# Reshaping a minibinder on a GNAT acetyltransferase

The surface covered by this minibinder combines exposed β-strands, a neighbouring helix and short loops. It belongs to the target, a GNAT family N-acetyltransferase from Aerococcaceae, whose sequence here may represent a single domain.

Target sequence: MLIRSKNKNEKIVLGLLSYTYDDNVKSEVLKELLETYRNDDKREIYLYKDEASGNYVGVMAVEHNQSSVTKNEEELSIHDNIMIQRVAVIPSFRNEGIGYGLYSDLRELYPDATIIGTTTNETVDLVSKWAQQYNDEHEND

Starting binder, 78 residues: LRHRRAIRAYTNPLDLQVALQILMDEAARLSGEERKRAYRELAEIFQVVADEFEREGRDPELVKVLRTYARHARKMAQ

Backbone model:
């Protein structure tokens, strides 16, 4: 279950965002990162709440945009997109599908948006795999 | 190649990326060998256009998007 958290749950958000770094990261770096999301109306941070434990076990940082895309190869149309910029899951929950759960819940919230990853942080690979998994599980919808 | 003309019309890297993702999502809705063929076709198209854009001196960010998606389509075709 996704919980909008760029303006709340700060200690939890900072703790989960730290897992997106290879080594111990200074708290000033994490706070600066969070501030970049707070200062941009198109950016949001979601926490993933595990319903069984009631704990926040994952974080997803996103940016909402609109894009001009070709409809039927002839007509431009405005299309909503959501870029997944960062994802982290606490280590003890990593093999439980929480990353896919974040993706799946986001797609349910915004069924008309195209979800993309970053070409810089390589989240595009994760989005491609999660999109296929989602479509396989909803094949008969 | 399918989609080549449409892909070549993009000049904004984010717009292009969203268009390529829509194509990937369409392929992901297929199953079995049909899905793998779709991904192989997309990988070829994306690589061809990336090479064309590089030769033409187009925005390097467009080339990066196309090459990234060509690589991902190849992975998904395996």
């Amino acid at each position: 279950m996704l919980i909008r958290s760029k303006n709340k749950n700060e200690k939890i958000v900072l703790g989960l965002l730290s897992y997106t770094y290879d080594d111990n990261v200074k708290s000033e770096v994490l706070k600066e990162l969070l501030e970049t999301y707070r200062n941009d109306d198109k950016r949001e941070i979601y926490l993933y709440k595990d319903e069984a434990s009631g704990n926040y076990v994952g974080v997803m940082a996103v940016e909402h945009n609109q894009s001009s895309v070709t409809k039927n190869e002839e007509e431009l149309s405005i299309h909503d997109n959501i870029m997944i910029q960062r994802v982290a899951v606490i280590p003890s929950f990593r093999n439980e599908g929480i990353g896919y759960g974040l993706y799946s819940d986001l797609r349910e919230l915004y069924p008309d948006a195209t979800i993309i990853g970053t070409t810089t942080n390589e989240t595009v690979d994760l989005v491609s795999k999660w999109a296929q998994q989602y479509n396989d599980e909803h094949e008969n919808d | 190649l399918r989609h080549r003309r449409a892909i070549r019309a993009y000049t904004n890297p984010l717009d292009l990326q969203v268009a390529l993702q829509i194509l990937m999502d369409e392929a992901a809705r297929l199953s079995g060998e049909e899905r793998k063929r779709a991904y192989r076709e997309l990988a070829e198209i994306f690589q061809v256009v990336a090479d064309e854009f590089e030769r033409e001196g187009r925005d390097p960010e467009l080339v990066k998007v196309l090459r990234t998606y060509a690589r991902h389509a190849r992975k998904m075709a395996q």

Binder helix 2 lies across the strands, while helices 3 and 4 meet the target helix. All structures and outcomes are computed, with no experimental support. Each variant is compared with the template, the leading design at that point. Residues belong to the binder unless marked as the target's.

## 1. I7L and T68V

I7, in helix 1, makes no lasting target contact; T68, in helix 4, rests against target T119. Relative to the starting design, the pair strengthens the predicted association and becomes the template. L7 stays off the interface and V68 keeps the same partner. Replacing a hydroxyl with a methyl may ease burial, though either substitution could be responsible.

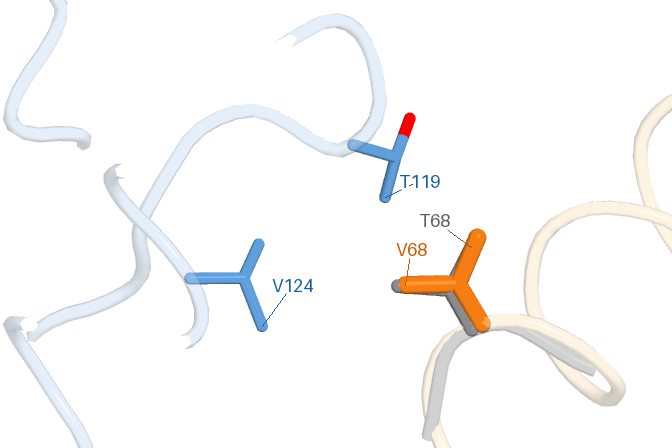
T68V beside target T119 and V124, with the old side chain gray, the new one orange and target residues blue. Throughout, dashed lines are the polar contacts of just the one model drawn; the text counts only contacts that most of the models share.

## 2. A19D and D25V

In helix 2, A19 grazes target V69, and D25 grazes target T114, A131 and N135. Predicted affinity drops sharply, and the variant cannot be placed reliably. Charge beside a valine may be costly, as may β-branched V25 within a helix.

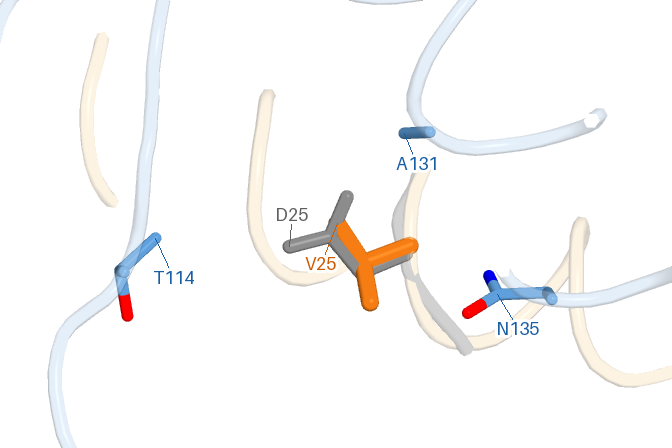
D25V with target T114, A131 and N135.

## 3. R35K and K64R

R35, in helix 3, hydrogen-bonds to target Q132 and forms a salt bridge with target D136. K64, in helix 4, brushes target T119 and T120. Modelled engagement fades. R64 gains hydrogen bonds to target T119, but K35 loses both polar links, suggesting that positive charge cannot replace arginine's reach and geometry.

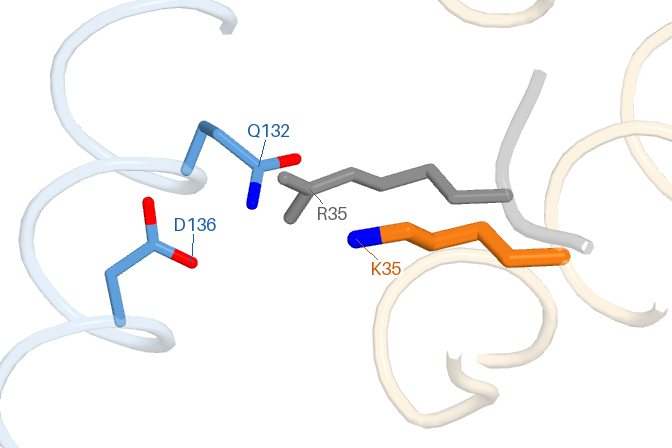
R35K with target Q132 and D136.

## 4. R35F and M76P

R35 holds target Q132 and D136, while M76, in helix 4, lies against target S128, K129 and Q132. The substitutions weaken the predicted association. F35 leaves the interface, P76 only skims target Q132, and Y39 loses its bond to that glutamine. Proline may also distort the helix end.

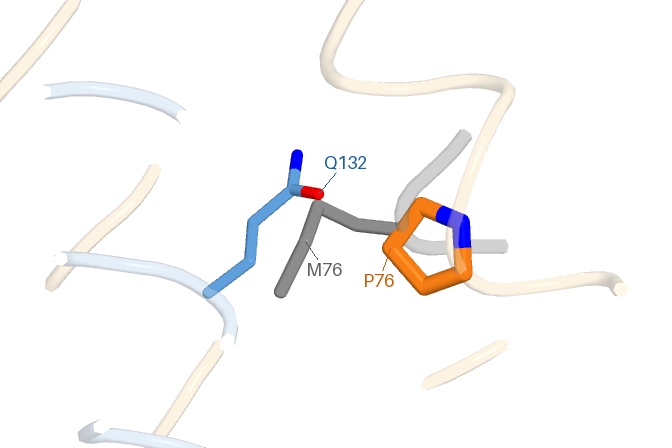
M76P near target Q132, with the old binder superimposed on the new pose.

## 5. L14F and S31P

L14, in helix 2, touches target N65; S31 sits in a loop without stable target contact. Predicted affinity goes down. F14 additionally reaches target N81, M83 and I116, but D15 loses its bond to target S67 and Q17 leaves target I116. The ring may crowd its neighbours, or P31 may strain the loop.

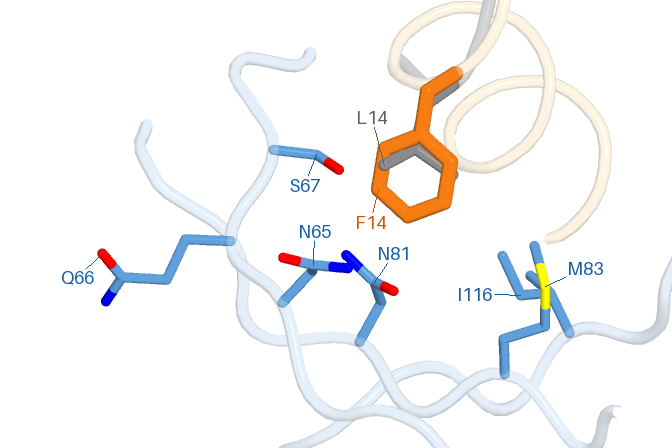
L14F with target N65, N81, M83 and I116.

## 6. Y10L and Q21R

Loop residue Y10 leans on target V69 and hydrogen-bonds to target T70. Q21, in helix 2, covers target T114 and I116. Engagement is expected to weaken. R21 keeps those partners and adds target V127 and S128, bonding to the latter, but L10 retains only glancing contact. Losing tyrosine's bonds plausibly outweighs the gain.

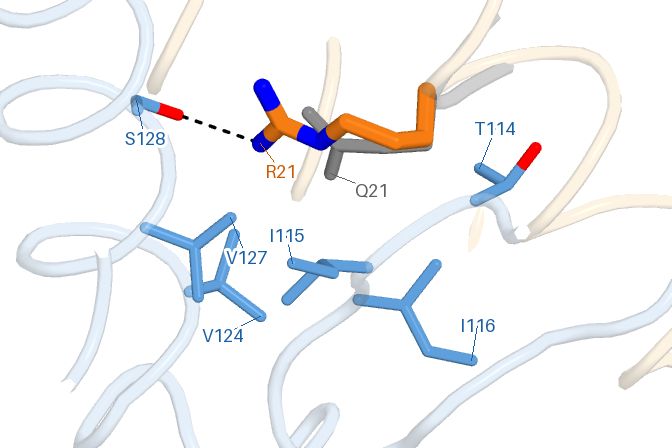
Q21R with target T114, I116, V127 and S128.

## 7. D15F and D25Q

D15, in helix 2, hydrogen-bonds to target S67 and the backbone of target S68; D25 lightly meets target T114, A131 and N135. The predicted association is much weaker. F15 lies against both serines but cannot replace the bonds, a likely cost, and Y10 loses a bond to target T70. Q25 makes only faint contacts.

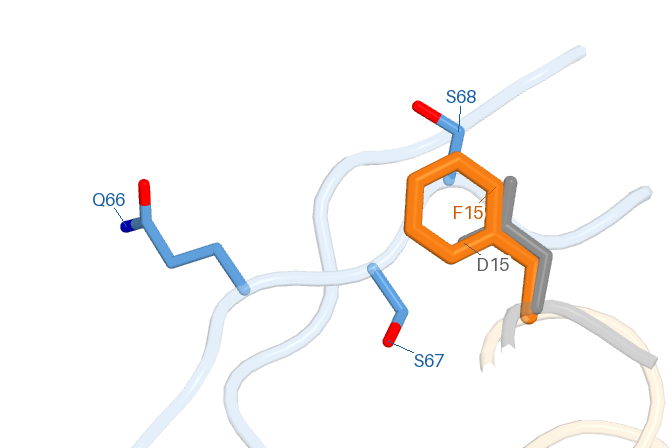
D15F with target Q66, S67 and S68.

## 8. I22L and Y39H

I22, in helix 2, nestles against target V69, H79 and T114. Y39, in helix 3, bonds to target Q132. Computed affinity falls. L22 keeps all its partners, whereas H39 loses contact and M76 slips off target S128 and K129. Histidine is probably too short here.

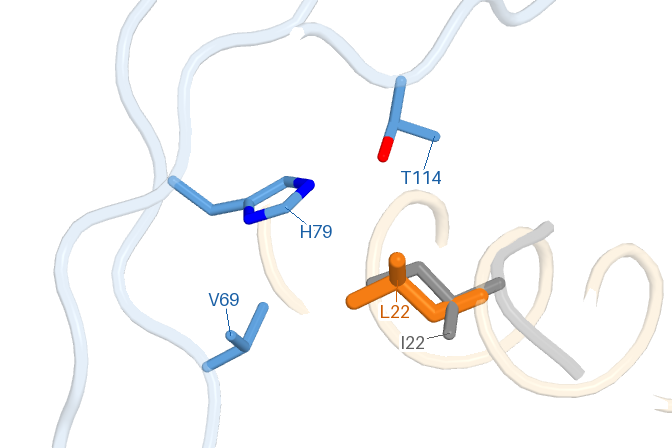
I22L with target V69, H79 and T114.

## 9. Y10F and L30Q

Y10 engages target V69 and T70, while loop residue L30 has no regular target partner. Modelled engagement fades markedly. F10 merely brushes target S68 and T70, suggesting that tyrosine's hydroxyl holds the ring in place. Q30 remains off the interface but could disturb the binder's fold.

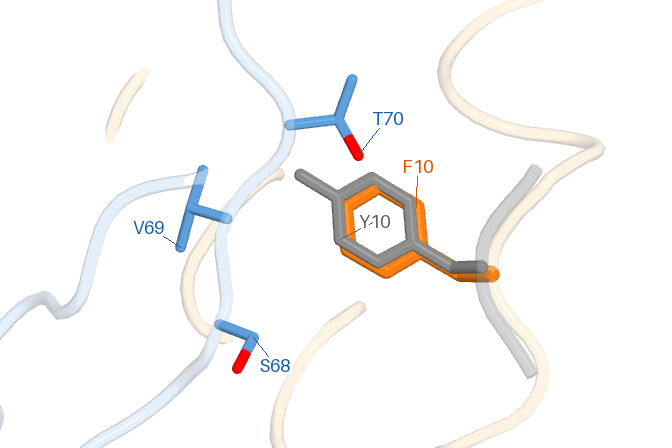
Y10F with target S68, V69 and T70.

## 10. R29Q and V68A

R29, in helix 2, skims target N135, and V68 rests on target T119. The pair greatly weakens the predicted association, leaving no dependable bound model. Alanine may be too small to support helix 4, but the effect of R29Q cannot be separated.

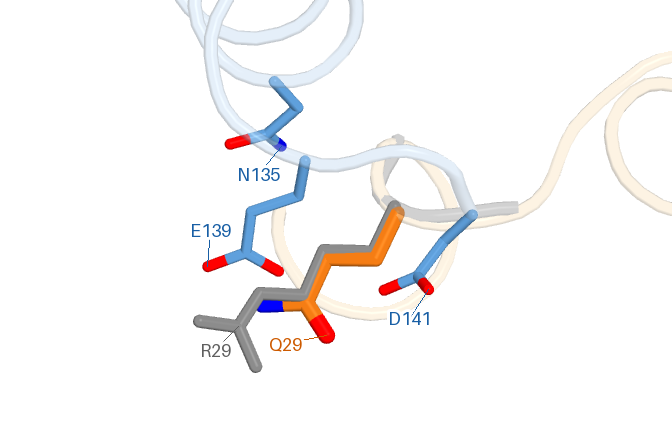
R29Q near target N135, E139 and D141, with the variant superimposed on the earlier design's pose.

## 11. I22S and H72Y

I22 covers target V69, H79 and T114; H72, in helix 4, bonds to target D125. Predicted affinity falls steeply. S22 exchanges its nonpolar contacts for a bond to target T114, and Y72 meets target S128 instead. Y10, R35 and Y39 also lose contacts, suggesting that the binder shifts as a whole.

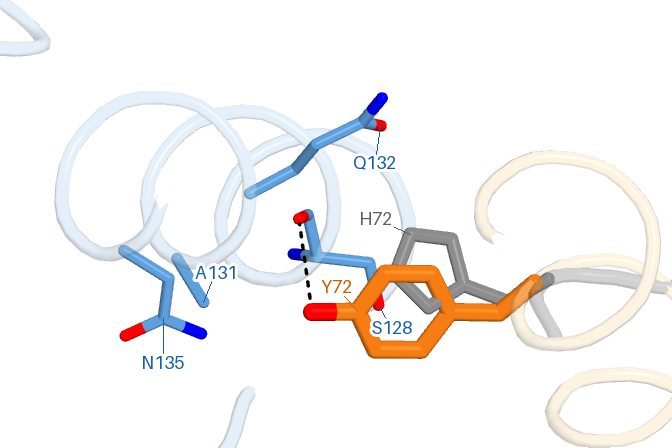
H72Y near target S128, A131, Q132 and N135, with the old binder superimposed on the new pose.

## 12. V18I and M76R

V18, in helix 2, sits among target S67, V69, N81, T114 and I116. M76 lies along target S128, K129 and Q132. Expected engagement declines. R76 bonds to target S128 and Q132, but I18 loses target T114, and both Y10 and D15 give up a bond. The extra methylene may wedge the binder away from the strands.

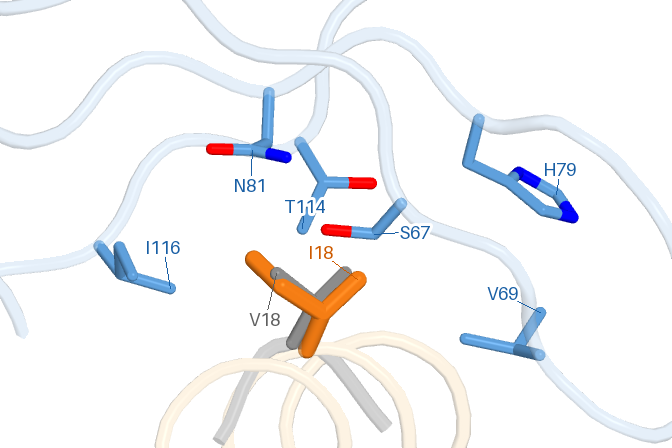
V18I with target S67, V69, N81, T114 and I116.

## 13. D15W and S31R

D15 bonds to target S67 and S68, whereas S31 has no lasting partner. The modelled association weakens. R31 gains a salt bridge with target E139, but W15 contacts the serines without bonding, and Y10 loses a bond to target T70. As with F15, a ring seems ill-suited to this polar patch.

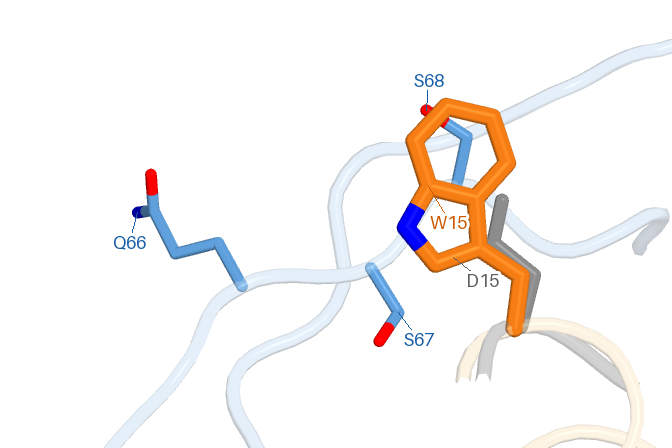
D15W with target Q66, S67 and S68.

## 14. A6L and Q21G

A6, in helix 1, grazes target T70; Q21 lies over target T114 and I116. Computed affinity is far lower. L6 and G21 make only slight contacts, and Y10 loses its hold, although Q17 and Y69 gain contacts around target T119. Glycine probably leaves a gap and loosens helix 2, while leucine may displace Y10.

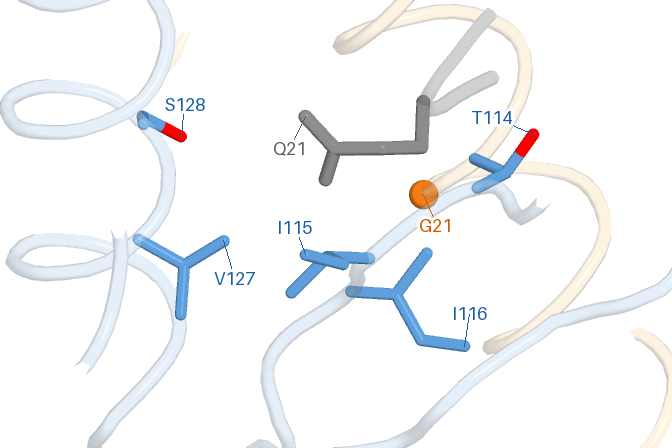
Q21G with target T114, I115 and I116.

## 15. Q17N and D25V

Q17, in helix 2, touches target I116 and bonds to the backbone of target G117. D25 skims target T114, A131 and N135. Predicted engagement fades drastically, with no trustworthy placement. Asparagine may fall short of the backbone, though D25V, shared with variant 2, is also suspect.

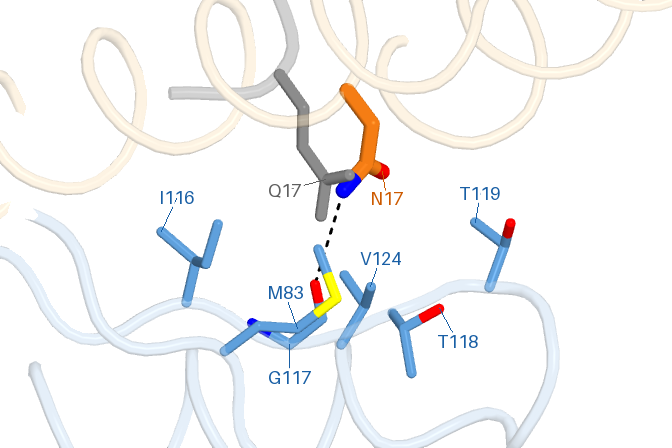
Q17N with target I116, G117 and T119.

## 16. V18A and A28L

V18 sits amid the target strands, and A28, in helix 2, touches target Q132. The substitutions reduce the predicted association. L28 extends to target A131 and N135, but A18 hardly reaches the strands, and Y10, I22 and R35 lose contacts. Alanine probably underfills the site.

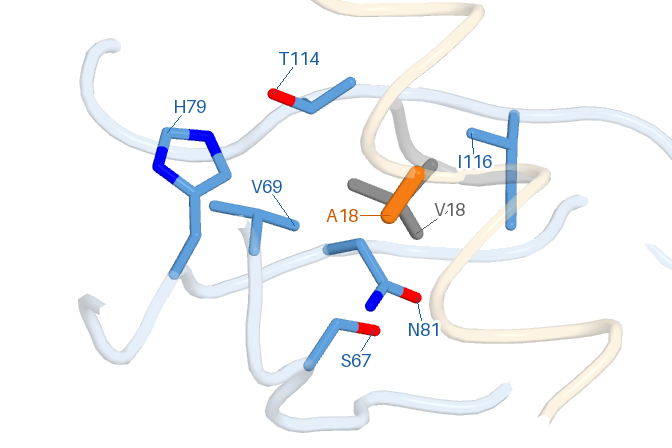
V18A with target S67, V69, N81, T114 and I116.

## 17. I45V and H72T

I45, in helix 3, makes no persistent target contact; H72 bonds to target D125. Predicted affinity rises, and this variant becomes the template. V45 stays off the interface. T72 keeps the bond and touches target V124, as V68 now does, while K64 settles against target T119. The D15 bond to target S67 and the I22 contact with target T114 are lost. Compact threonine may let helix 4 sit closer, though I45V could contribute.

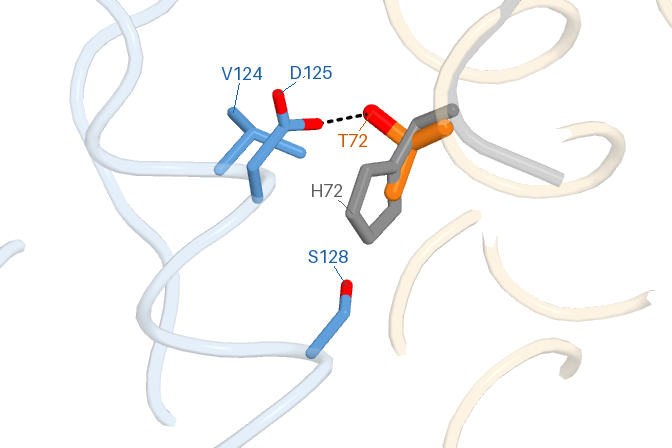
H72T with target V124, D125 and S128.

## 18. I22F and R71Y

I22 now touches target V69 and H79, while R71, in helix 4, just reaches target D125. Modelled engagement drops heavily, and no reliable complex emerges. Phenylalanine may overfill its site, and tyrosine removes a positive charge near an acidic residue.

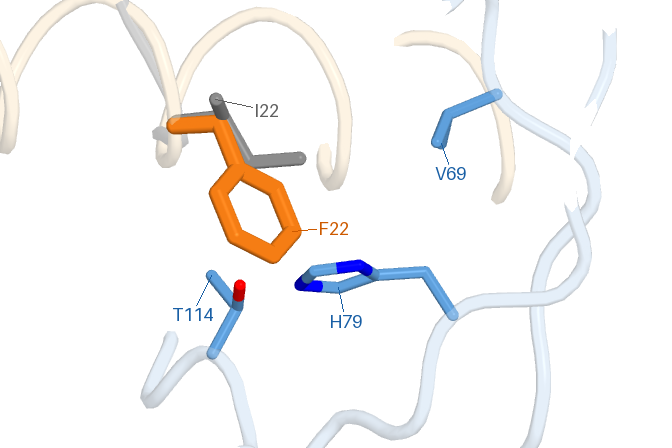
I22F near target V69, H79 and T114, with the variant superimposed on the earlier design's pose.

## What this target wants

Variant 17 is the best overall, carrying I7L, I45V, T68V and H72T. Its interface is confidently modelled, and its predicted binding is far better than the starting design's.

Final binder: LRHRRALRAYTNPLDLQVALQILMDEAARLSGEERKRAYRELAEVFQVVADEFEREGRDPELVKVLRVYARTARKMAQ

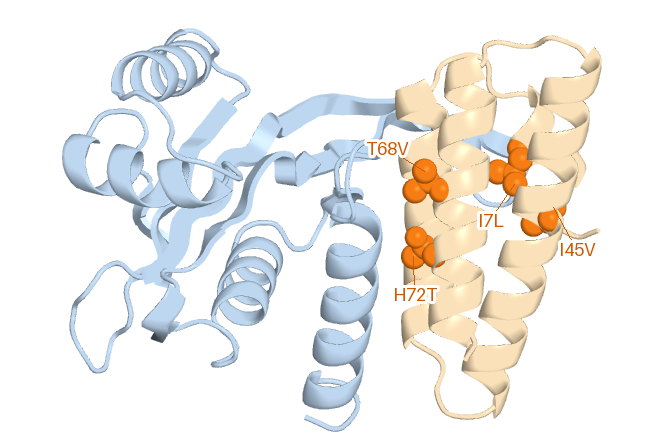
The final complex, with the target pale blue, the binder pale orange and side chains that differ from the start as orange spheres.

Because substitutions came in pairs, individual preferences remain inferences. On the strands, the predictions favor keeping hydrogen-bonding side chains: Y10 for target T70, D15 for the backbone of target S68, and Q17 for that of target G117. Between them and beyond, they favor moderate bulk, with L14 against target N65, V18 and I22 around target V69, and Q21 over target T114 and I116.

Along the target helix, they favor R35 at target Q132 and D136, and M76 across target S128, K129 and Q132. Compact V68 and T72 fit beside target V124, with T72 and K75 engaging target D125.

The predictions discourage aromatic rings at positions 14, 15, 22 and 72, and shrinking positions 18, 21 or 68. D25 also seems worth keeping, although its faint contacts do not explain why. Above all, they discourage trading established hydrogen bonds for additional contacts elsewhere.